# Side-chain swaps in a minibinder against a phage major capsid protein

The target was the phage major capsid protein from Mycobacteriaceae.

Target sequence: MYLSAERLALANQAVKETFEQCSIVWQAIPHWDTGDPGQITVADGKYSPAGFLSIDQKAIPFVITLAEANAPTPDLLLTQVMATAKDLAQQVDDAVLPLIFTGASTNTSTGGGPAALLASLIKTRARIEDAGYRAPSCIITNTEGLLKLSQFSSGVSILGQLTAAANVNSLYRTVPLNPSDGVLKLVFVGRRRRIPQGGAPQASPGEEPVDLAVALPPSLEVDGETGGNIQLTARIRYAKRITDANGLAALHA

Starting minibinder sequence: SKFSDEEDLKIALKYEAEALLPLFVKYGISEESVKKFLRENFAPNDPKFEKQVEEFLEKLRKLR

Predicted complex (target, then binder):
């Protein structure tokens, strides 16, 4: 005996909800369902020429004991599932977020002070809007970028002024963009439709300049039972697609 | 300036562990299990982080 249907359903819900809370990719990048969990390729969303992308997999196997799985409360099951889903989210963010930064059509330098940042952000906004992405943009940045954007001028954080001037309604910090020397890096993700902070919707393929094609959403698979242990895998199958690099623009210090 | 290991861990607790706080509440996870989770995933056995772990547990208690 391994997991009851009730415990398995609860564990699957925990994988999904933990992944959603931890993954910046999931929160910021529109996603869509490919319709076949087993497919190995997806159209890249480009037309001159059209091509295909391989579906990537992130999968983390882990083990619980029968005693843990069948304890009077699900605490030990759920905390191990949550730890695994957090790590799965990190693996996806590590793989995807740097590629969004490097896949931007431009990467221009900026100074780190308030006036330099303001000018750089306004110019970047103009470029994104000229590319046809007129809804408020998303900024994904590293730790130094968040510090610089939040710096104080005359006793007030400039973050609100900078994001308003840049027509930005969502801001995310990610570790994968942290260089060893602490240099600011950020990328504007242009938007066709309004997408609030944390609310990246299911989107039509190719509507936004970057999307996540999802063959298998974050989920839990029971692999088997051996020797009083239950083998489990948390996994996702997806492809990151940059359908229009002109909808992405990067800054660095 | 550069971030230290201590500063990186404080940031991880604030931004990564606290993102899970609503789920610990939703699933009714006991304080003992939350403390074990923090110990295993955020290196809280270092004495310099005991205050941050206790602050996290206090937030959990208030939301229960």
């Amino acid at each position: 005996m391994y997991l009851s249907a009730e415990r398995l359903a609860l564990a699957n819900q925990a994988v999904k909800e933990t992944f959603e809370q931890c993954s910046i990719v999931w929160q910021a990048i529109p996603h869509w369902d490919t319709g076949d969990p087993g497919q190995i390729t997806v159209a890249d969303g480009k037309y001159s020429p059209a091509g295909f992308l391989s579906i990537d997999q992130k999968a983390i196997p882990f083990v619980i004991t029968l005693a843990e799985a069948n304890a009077p409360t699900p605490d030990l099951l759920l905390t191990q599932v949550m730890a695994t889903a957090k790590d799965l989210a990190q693996q996806v963010d590590d793989a995807v977020l740097p590629l969004i930064f490097t896949g931007a059509s431009t990467n221009t330098s900026t100074g780190g002070g308030p006036a330099a940042l303001l000018a750089s952000l306004i110019k970047t906004r103009a470029r994104i809007e000229d590319a046809g992405y007129r809804a408020p943009s998303c900024i994904i940045t590293n730790t130094e970028g968040l510090l610089k954007l939040s710096q104080f001028s005359s006793g007030v954080s400039i973050l609100g002024q900078l994001t308003a001037a840049a027509n930005v309604n969502s801001l995310y910090r990610t570790v994968p963009l942290n260089p060893s020397d602490g240099v600011l890096k950020l990328v504007f993700v242009g938007r066709r439709r309004r997408i609030p902070q944390g609310g990246a919707p299911q989107a039509s393929p190719g509507e936004e300049p970057v999307d996540l094609a999802v063959a298998l959403p974050p989920s839990l698979e029971v692999d088997g039972e051996t020797g009083g242990n239950i083998q489990l895998t948390a996994r996702i199958r997806y492809a990151k697609r940059i359908t229009d690099a002109n909808g992405l623009a990067a800054l660095h210090a | 300036s550069k971030f230290s290991d201590e500063e990186d861990l404080k940031i991880a607790l604030k931004y990564e562990a606290e993102a899970l706080l609503p789920l610990f509440v939703k699933y009714g996870i006991s304080e003992e299990s939350v403390k074990k989770f923090l110990r295993e995933n955020f290196a809280p056995n270092d004495p310099k982080f005991e205050k941050q772990v206790e602050e996290f547990l206090e937030k959990l208690r208030k939301l229960r």

All structures and binding effects described here were predicted by computation, and none was measured.

## Round 1: L38V

Our model suggested that L38V enhanced recognition of the target. Position 38, in the binder's second helix, made no lasting target contact as either leucine or valine, although binder Y27 gained packing against target M82. The smaller side chain may have acted indirectly, by changing how the binder's helices settled together. This variant became the parent, the design on which further swaps were made.

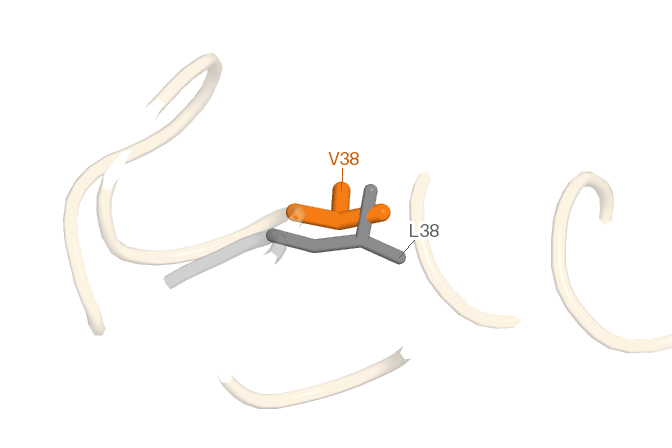
L38V, with no target residue near enough to draw; close-ups show the old side chain in gray, the new one in orange and any target residues in blue. These views use one predicted model apiece and draw its polar contacts as dashes; the text counts only contacts that most of the models share.

## Round 2: F37N

Variant F37N was predicted to be strongly affinity-lowering. In the parent, F37 reached from the second helix to rest against target T79, M82 and A83. With asparagine, the binder could not be placed confidently, so no new contacts could be read. A small polar amide was presumably a poor substitute for a broad ring on this mostly nonpolar patch. The parent was kept.

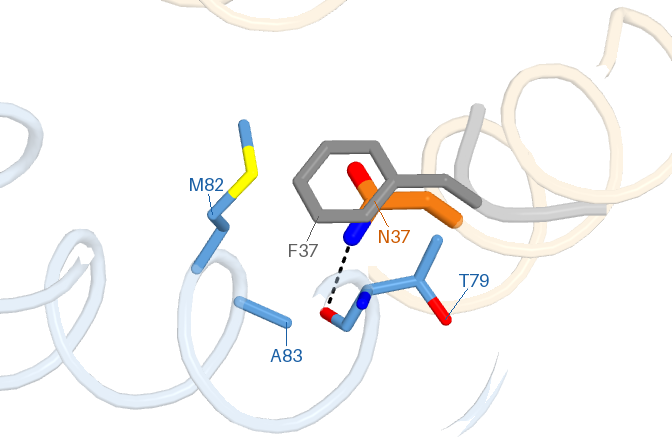
F37N beside target T79, M82 and A83.

## Round 3: F24V

Under the F24V swap, interaction with the target was expected to be heavily disfavoured. F24, in the binder's first helix, lay against target M82, whereas valine only grazed it. Binder I29 picked up a contact with target T79, but this did not compensate. Valine preserved the hydrophobic character of the position and apparently lacked the necessary reach, so F24 stayed.

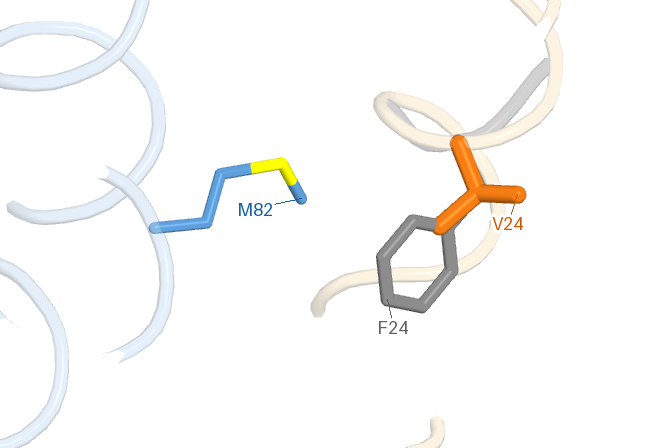
F24V beside target M82.

## Round 4: F24M and Y27F

Computed binding for F24M with Y27F showed a large loss relative to the parent. Of these first-helix residues, M24 still met target M82. F27 kept tyrosine's contacts with target A14 and L78 and added L10 and Q13, but lost M82 and the hydrogen bond to E17. Binder I29 shifted from target L78 to T79, and binder N41 left target K86.

Removing the tyrosine hydroxyl was a plausible cost, as was replacing a rigid ring with flexible methionine, but the effects could not be separated. Neither swap was kept.

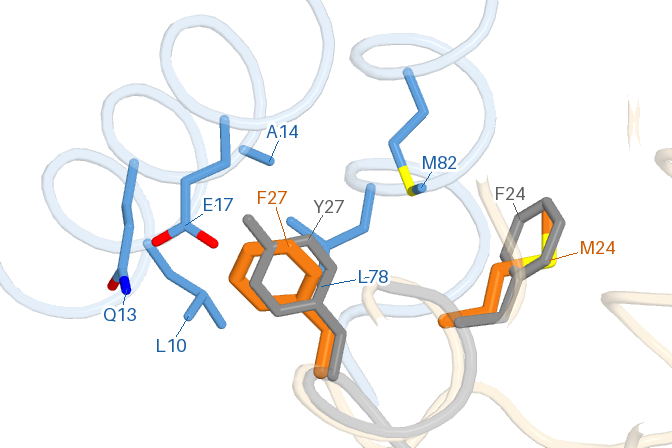
Y27F and F24M among target L10, Q13, A14, E17, L78 and M82.

## Round 5: S30N and N41W

The model indicated that S30N with N41W hindered recognition. S30, in the loop after the binder's first helix, had hydrogen-bonded to target D75 through both backbone and side chain; asparagine lost the backbone bond. In the second helix, W41 extended the contact with target K86 to D87 and Q90.

Binder F3, I11 and I29 gained contacts with target V175, L147 and M82, respectively, while binder S33 let go of target D75 and binder Y27 of target M82. The added packing seemed not to repay these losses, and the parent stood.

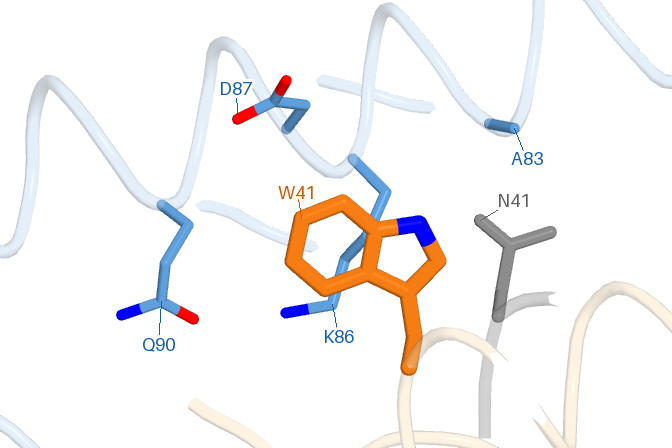
N41W near target A83, K86, D87 and Q90.

## Round 6: F3Y

Variant F3Y was classed as affinity-preserving in the predictions. This loop residue near the binder's amino terminus leaned on target T143 with either ring. The added hydroxyl found no hydrogen-bond partner on the target, which was consistent with the shared ring doing the work. The parent retained F3.

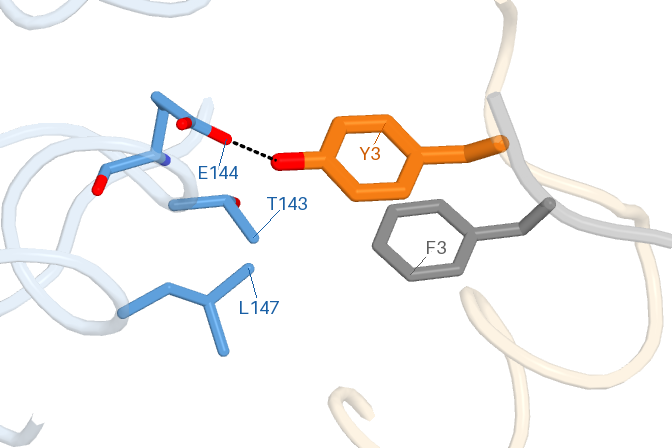
F3Y near target T143, E144 and L147.

## Round 7: S30P and F37L

With S30P and F37L, the modelled interaction was strongly disfavoured. Proline, having neither a backbone amide hydrogen nor a hydroxyl, touched target D75 without forming either of serine's hydrogen bonds. L37 still reached target T79, M82 and A83. Binder L23, Y27 and I29 lost contacts with target Q21, M82 and D75, respectively.

The missing loop hydrogen bonds offered the readiest explanation, although leucine may also have filled its site less well than phenylalanine. Both swaps were dropped.

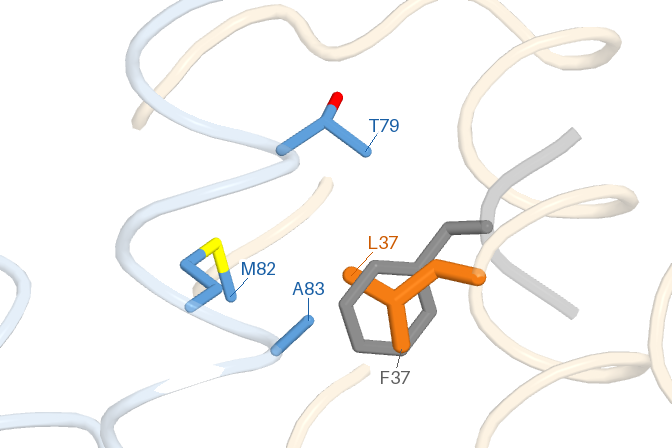
F37L against target T79, M82 and A83.

## Round 8: E16Q and F37W

When binding was modelled for E16Q with F37W, it fell far below that of the parent. E16, in the first helix, had only brushed target R173 and V175, and neutral glutamine brushed Q90 instead. W37 kept target T79 and A83, added K86 and hydrogen-bonded to the T79 backbone, but gave up M82. Binder L23 also lost target Q21.

The larger ring may have fitted the patch poorly despite its new bond, though the lost charge at position 16 could also have mattered. The parent was unchanged.

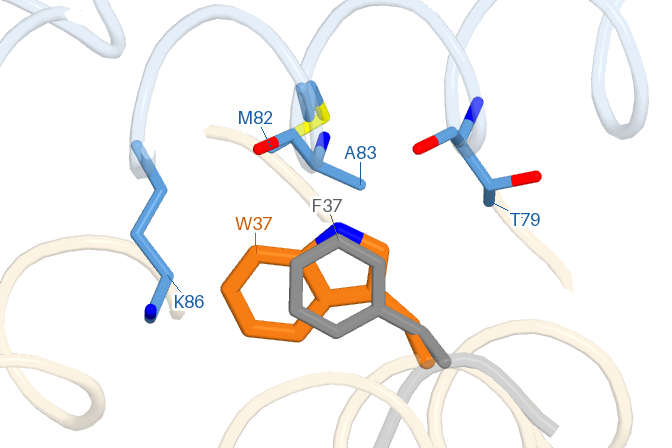
F37W beside target T79, M82, A83 and K86.

## Round 9: S33H

Our model suggested that S33H had no appreciable effect on recognition. At this second-helix position, histidine preserved serine's packing and hydrogen bond with target D75 and also touched L76. The site apparently had room for a larger polar side chain, but the extra contact brought no evident benefit. S33 was retained.

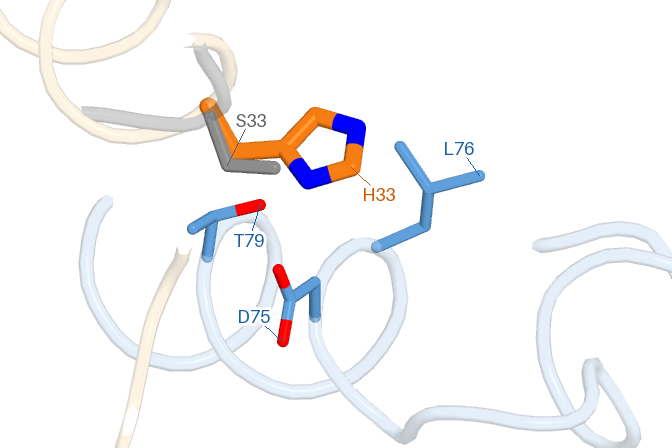
S33H near target D75, L76 and T79.

## Round 10: A19P and N41Q

The variant combining A19P and N41Q was predicted to be affinity-enhancing. Position 19, in the binder's first helix, barely reached target Q21 before or after the swap. At position 41, packing moved from target K86 to A83.

Glutamine is longer than asparagine and generally suits helices better, which may have helped. Proline usually strains a helix, and its contacts suggested no benefit. Neither swap could be credited alone, and both entered the new parent.

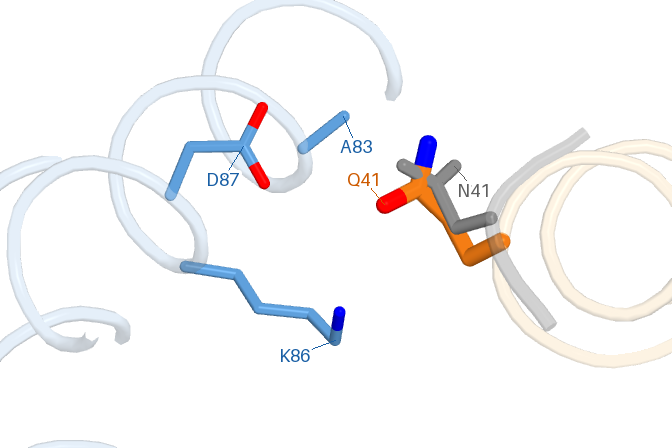
N41Q near target A83, K86 and D87.

## Round 11: Q52L

Under Q52L, interaction with the target was expected to be essentially unaffected. Position 52 lay in the binder's third helix, where neither glutamine nor leucine held a steady target contact. The added hydrophobic surface thus seemed to have nothing on the target to bury against, and the swap was not carried forward.

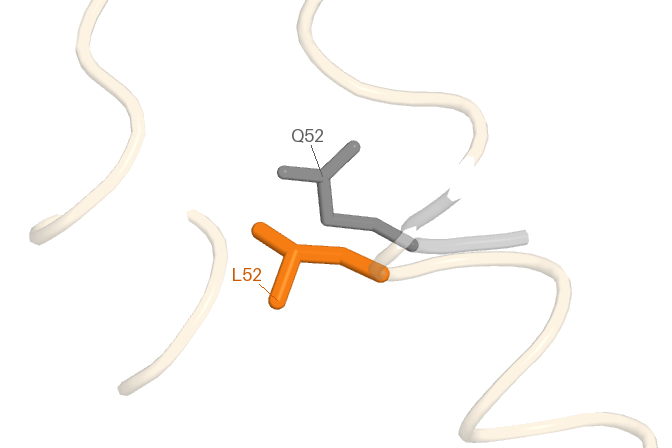
Q52L, with no target residue close enough to be drawn.

## Round 12: E16D and P44G

Computed binding for E16D with P44G showed a gain over the parent. In this parent, binder E16 formed a salt bridge with target R173, and aspartate maintained it. Position 44, in the loop after the second helix, had no persistent target contact as proline or glycine.

The contacts did not explain the gain. A shorter acid might have paid less to hold still in the salt bridge, or glycine might have relaxed the loop. The pair was carried forward together.

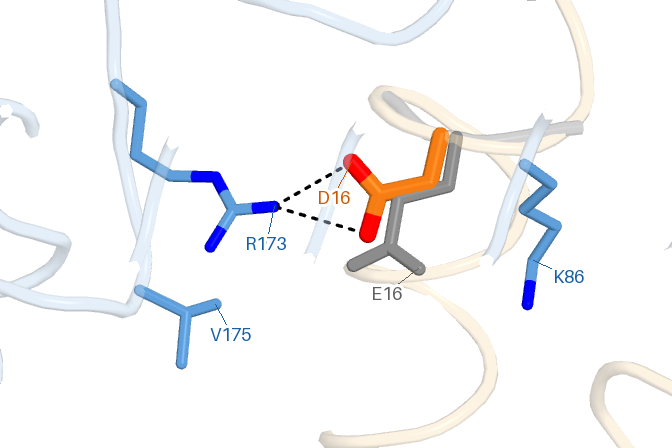
E16D near target K86, R173 and V175.

## Round 13: P19Q

The model indicated that P19Q hindered recognition. Both residues merely skimmed target Q21, so direct contacts gave no reason for the decline. Proline may have shaped the first helix in a useful way, but this round established its predicted advantage only over glutamine, not over the original alanine. P19 stayed in the parent.

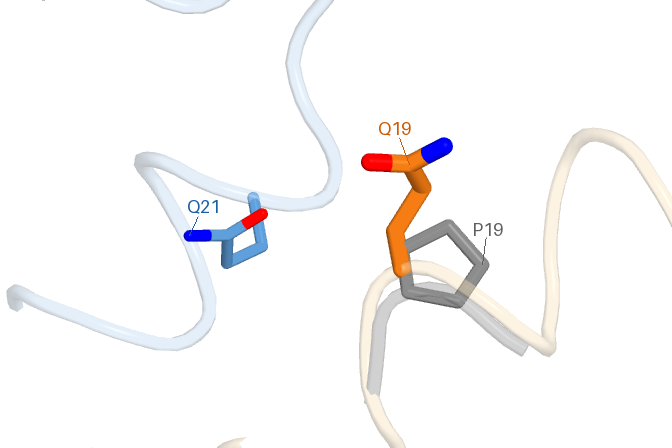
P19Q beside target Q21.

## Round 14: S30R and F37H

The predictions marked S30R with F37H as sharply affinity-lowering. R30 exchanged serine's hydrogen bonds to target D75 for packing and a salt bridge. The smaller, more polar ring of H37 kept target A83 but lost T79 and M82. Binder F3 also parted from target T143 and L147, and binder Y27 from target M82.

The new charge pair apparently could not offset the lost packing and hydrogen bonds, though each swap's share was unknown. Neither was adopted.

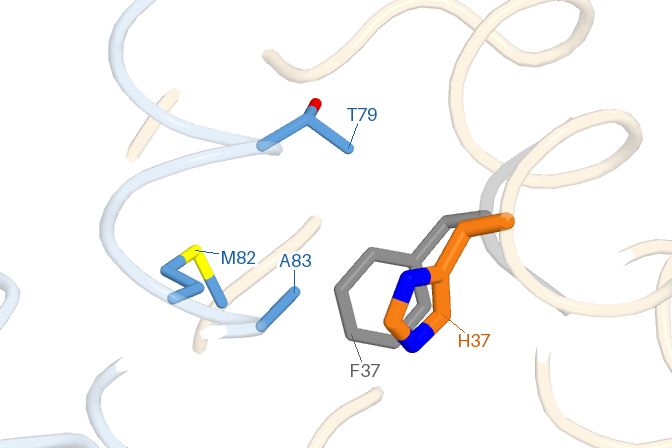
F37H beside target T79, M82 and A83.

## Round 15: L20F and K26R

With L20F and K26R, both in the first helix, the modelled interaction was disfavoured. F20 added target T18 and K86 to leucine's contact with C22, while R26 kept the salt bridge to target E17 and also packed against it. Binder P19 settled onto target Q21 and binder Y27 reached target L10 and Q13, but binder L23 lost target M82.

The bulkier residues may have displaced L23, at a cost greater than the new contacts were worth. The parent was kept.

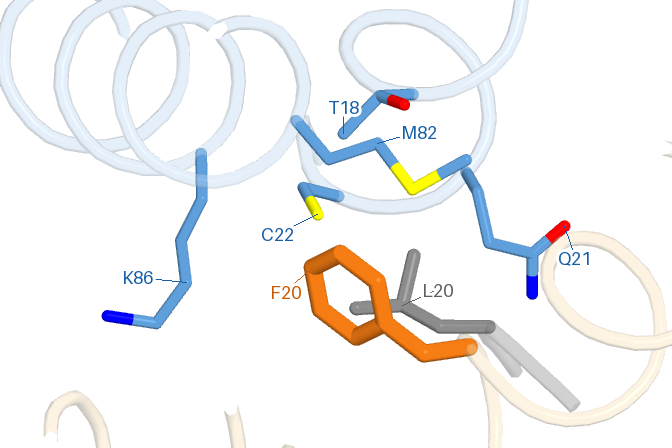
L20F among target T18, Q21, C22, M82 and K86.

## The design carrying E16D, A19P, L38V, N41Q and P44G

The best design overall was the parent formed in round 12. Its predicted binding was far better than that of the start, and its interface was modelled with confidence.

Final sequence: SKFSDEEDLKIALKYDAEPLLPLFVKYGISEESVKKFVREQFAGNDPKFEKQVEEFLEKLRKLR

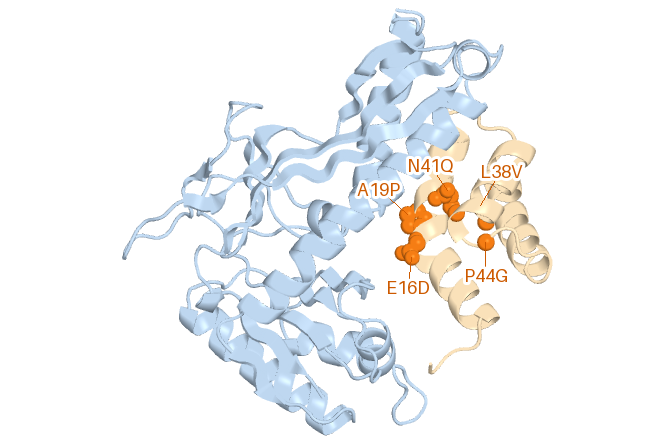
The whole final complex, with the target in pale blue, the binder in pale orange and the side chains that differ from the start as orange spheres.

## What the predictions favoured

The predictions favoured hydrophobic cover over target M82 and its neighbours, supplied by binder L23, F24, Y27 and F37. The clearest evidence was for phenylalanine at positions 24 and 37, where single swaps to smaller residues were very costly. Leucine, tryptophan and histidine at 37, methionine at 24 and phenylalanine at 27 also fared badly, though only tested in pairs. Every variant in which one of these four positions lost M82 ranked below its parent.

Around this patch, the favoured design met target D75 with hydrogen bonds from S30 and S33, target E17 with K26 and the Y27 hydroxyl, and target R173 with an acid at position 16. Histidine was tolerated at 33, whereas every pair that replaced S30 lowered predicted binding. Binder Q41 and F42 bordered target K86, and either phenylalanine or tyrosine served at position 3.

The predicted gains came from V38, from P19 with Q41, and from D16 with G44, all of which left the central side chains in place. The predictions argued against shrinking the central rings or making F37 polar, against giving up the hydrogen bonds to target D75, and against adding bulk that won peripheral contacts at the expense of those on target M82.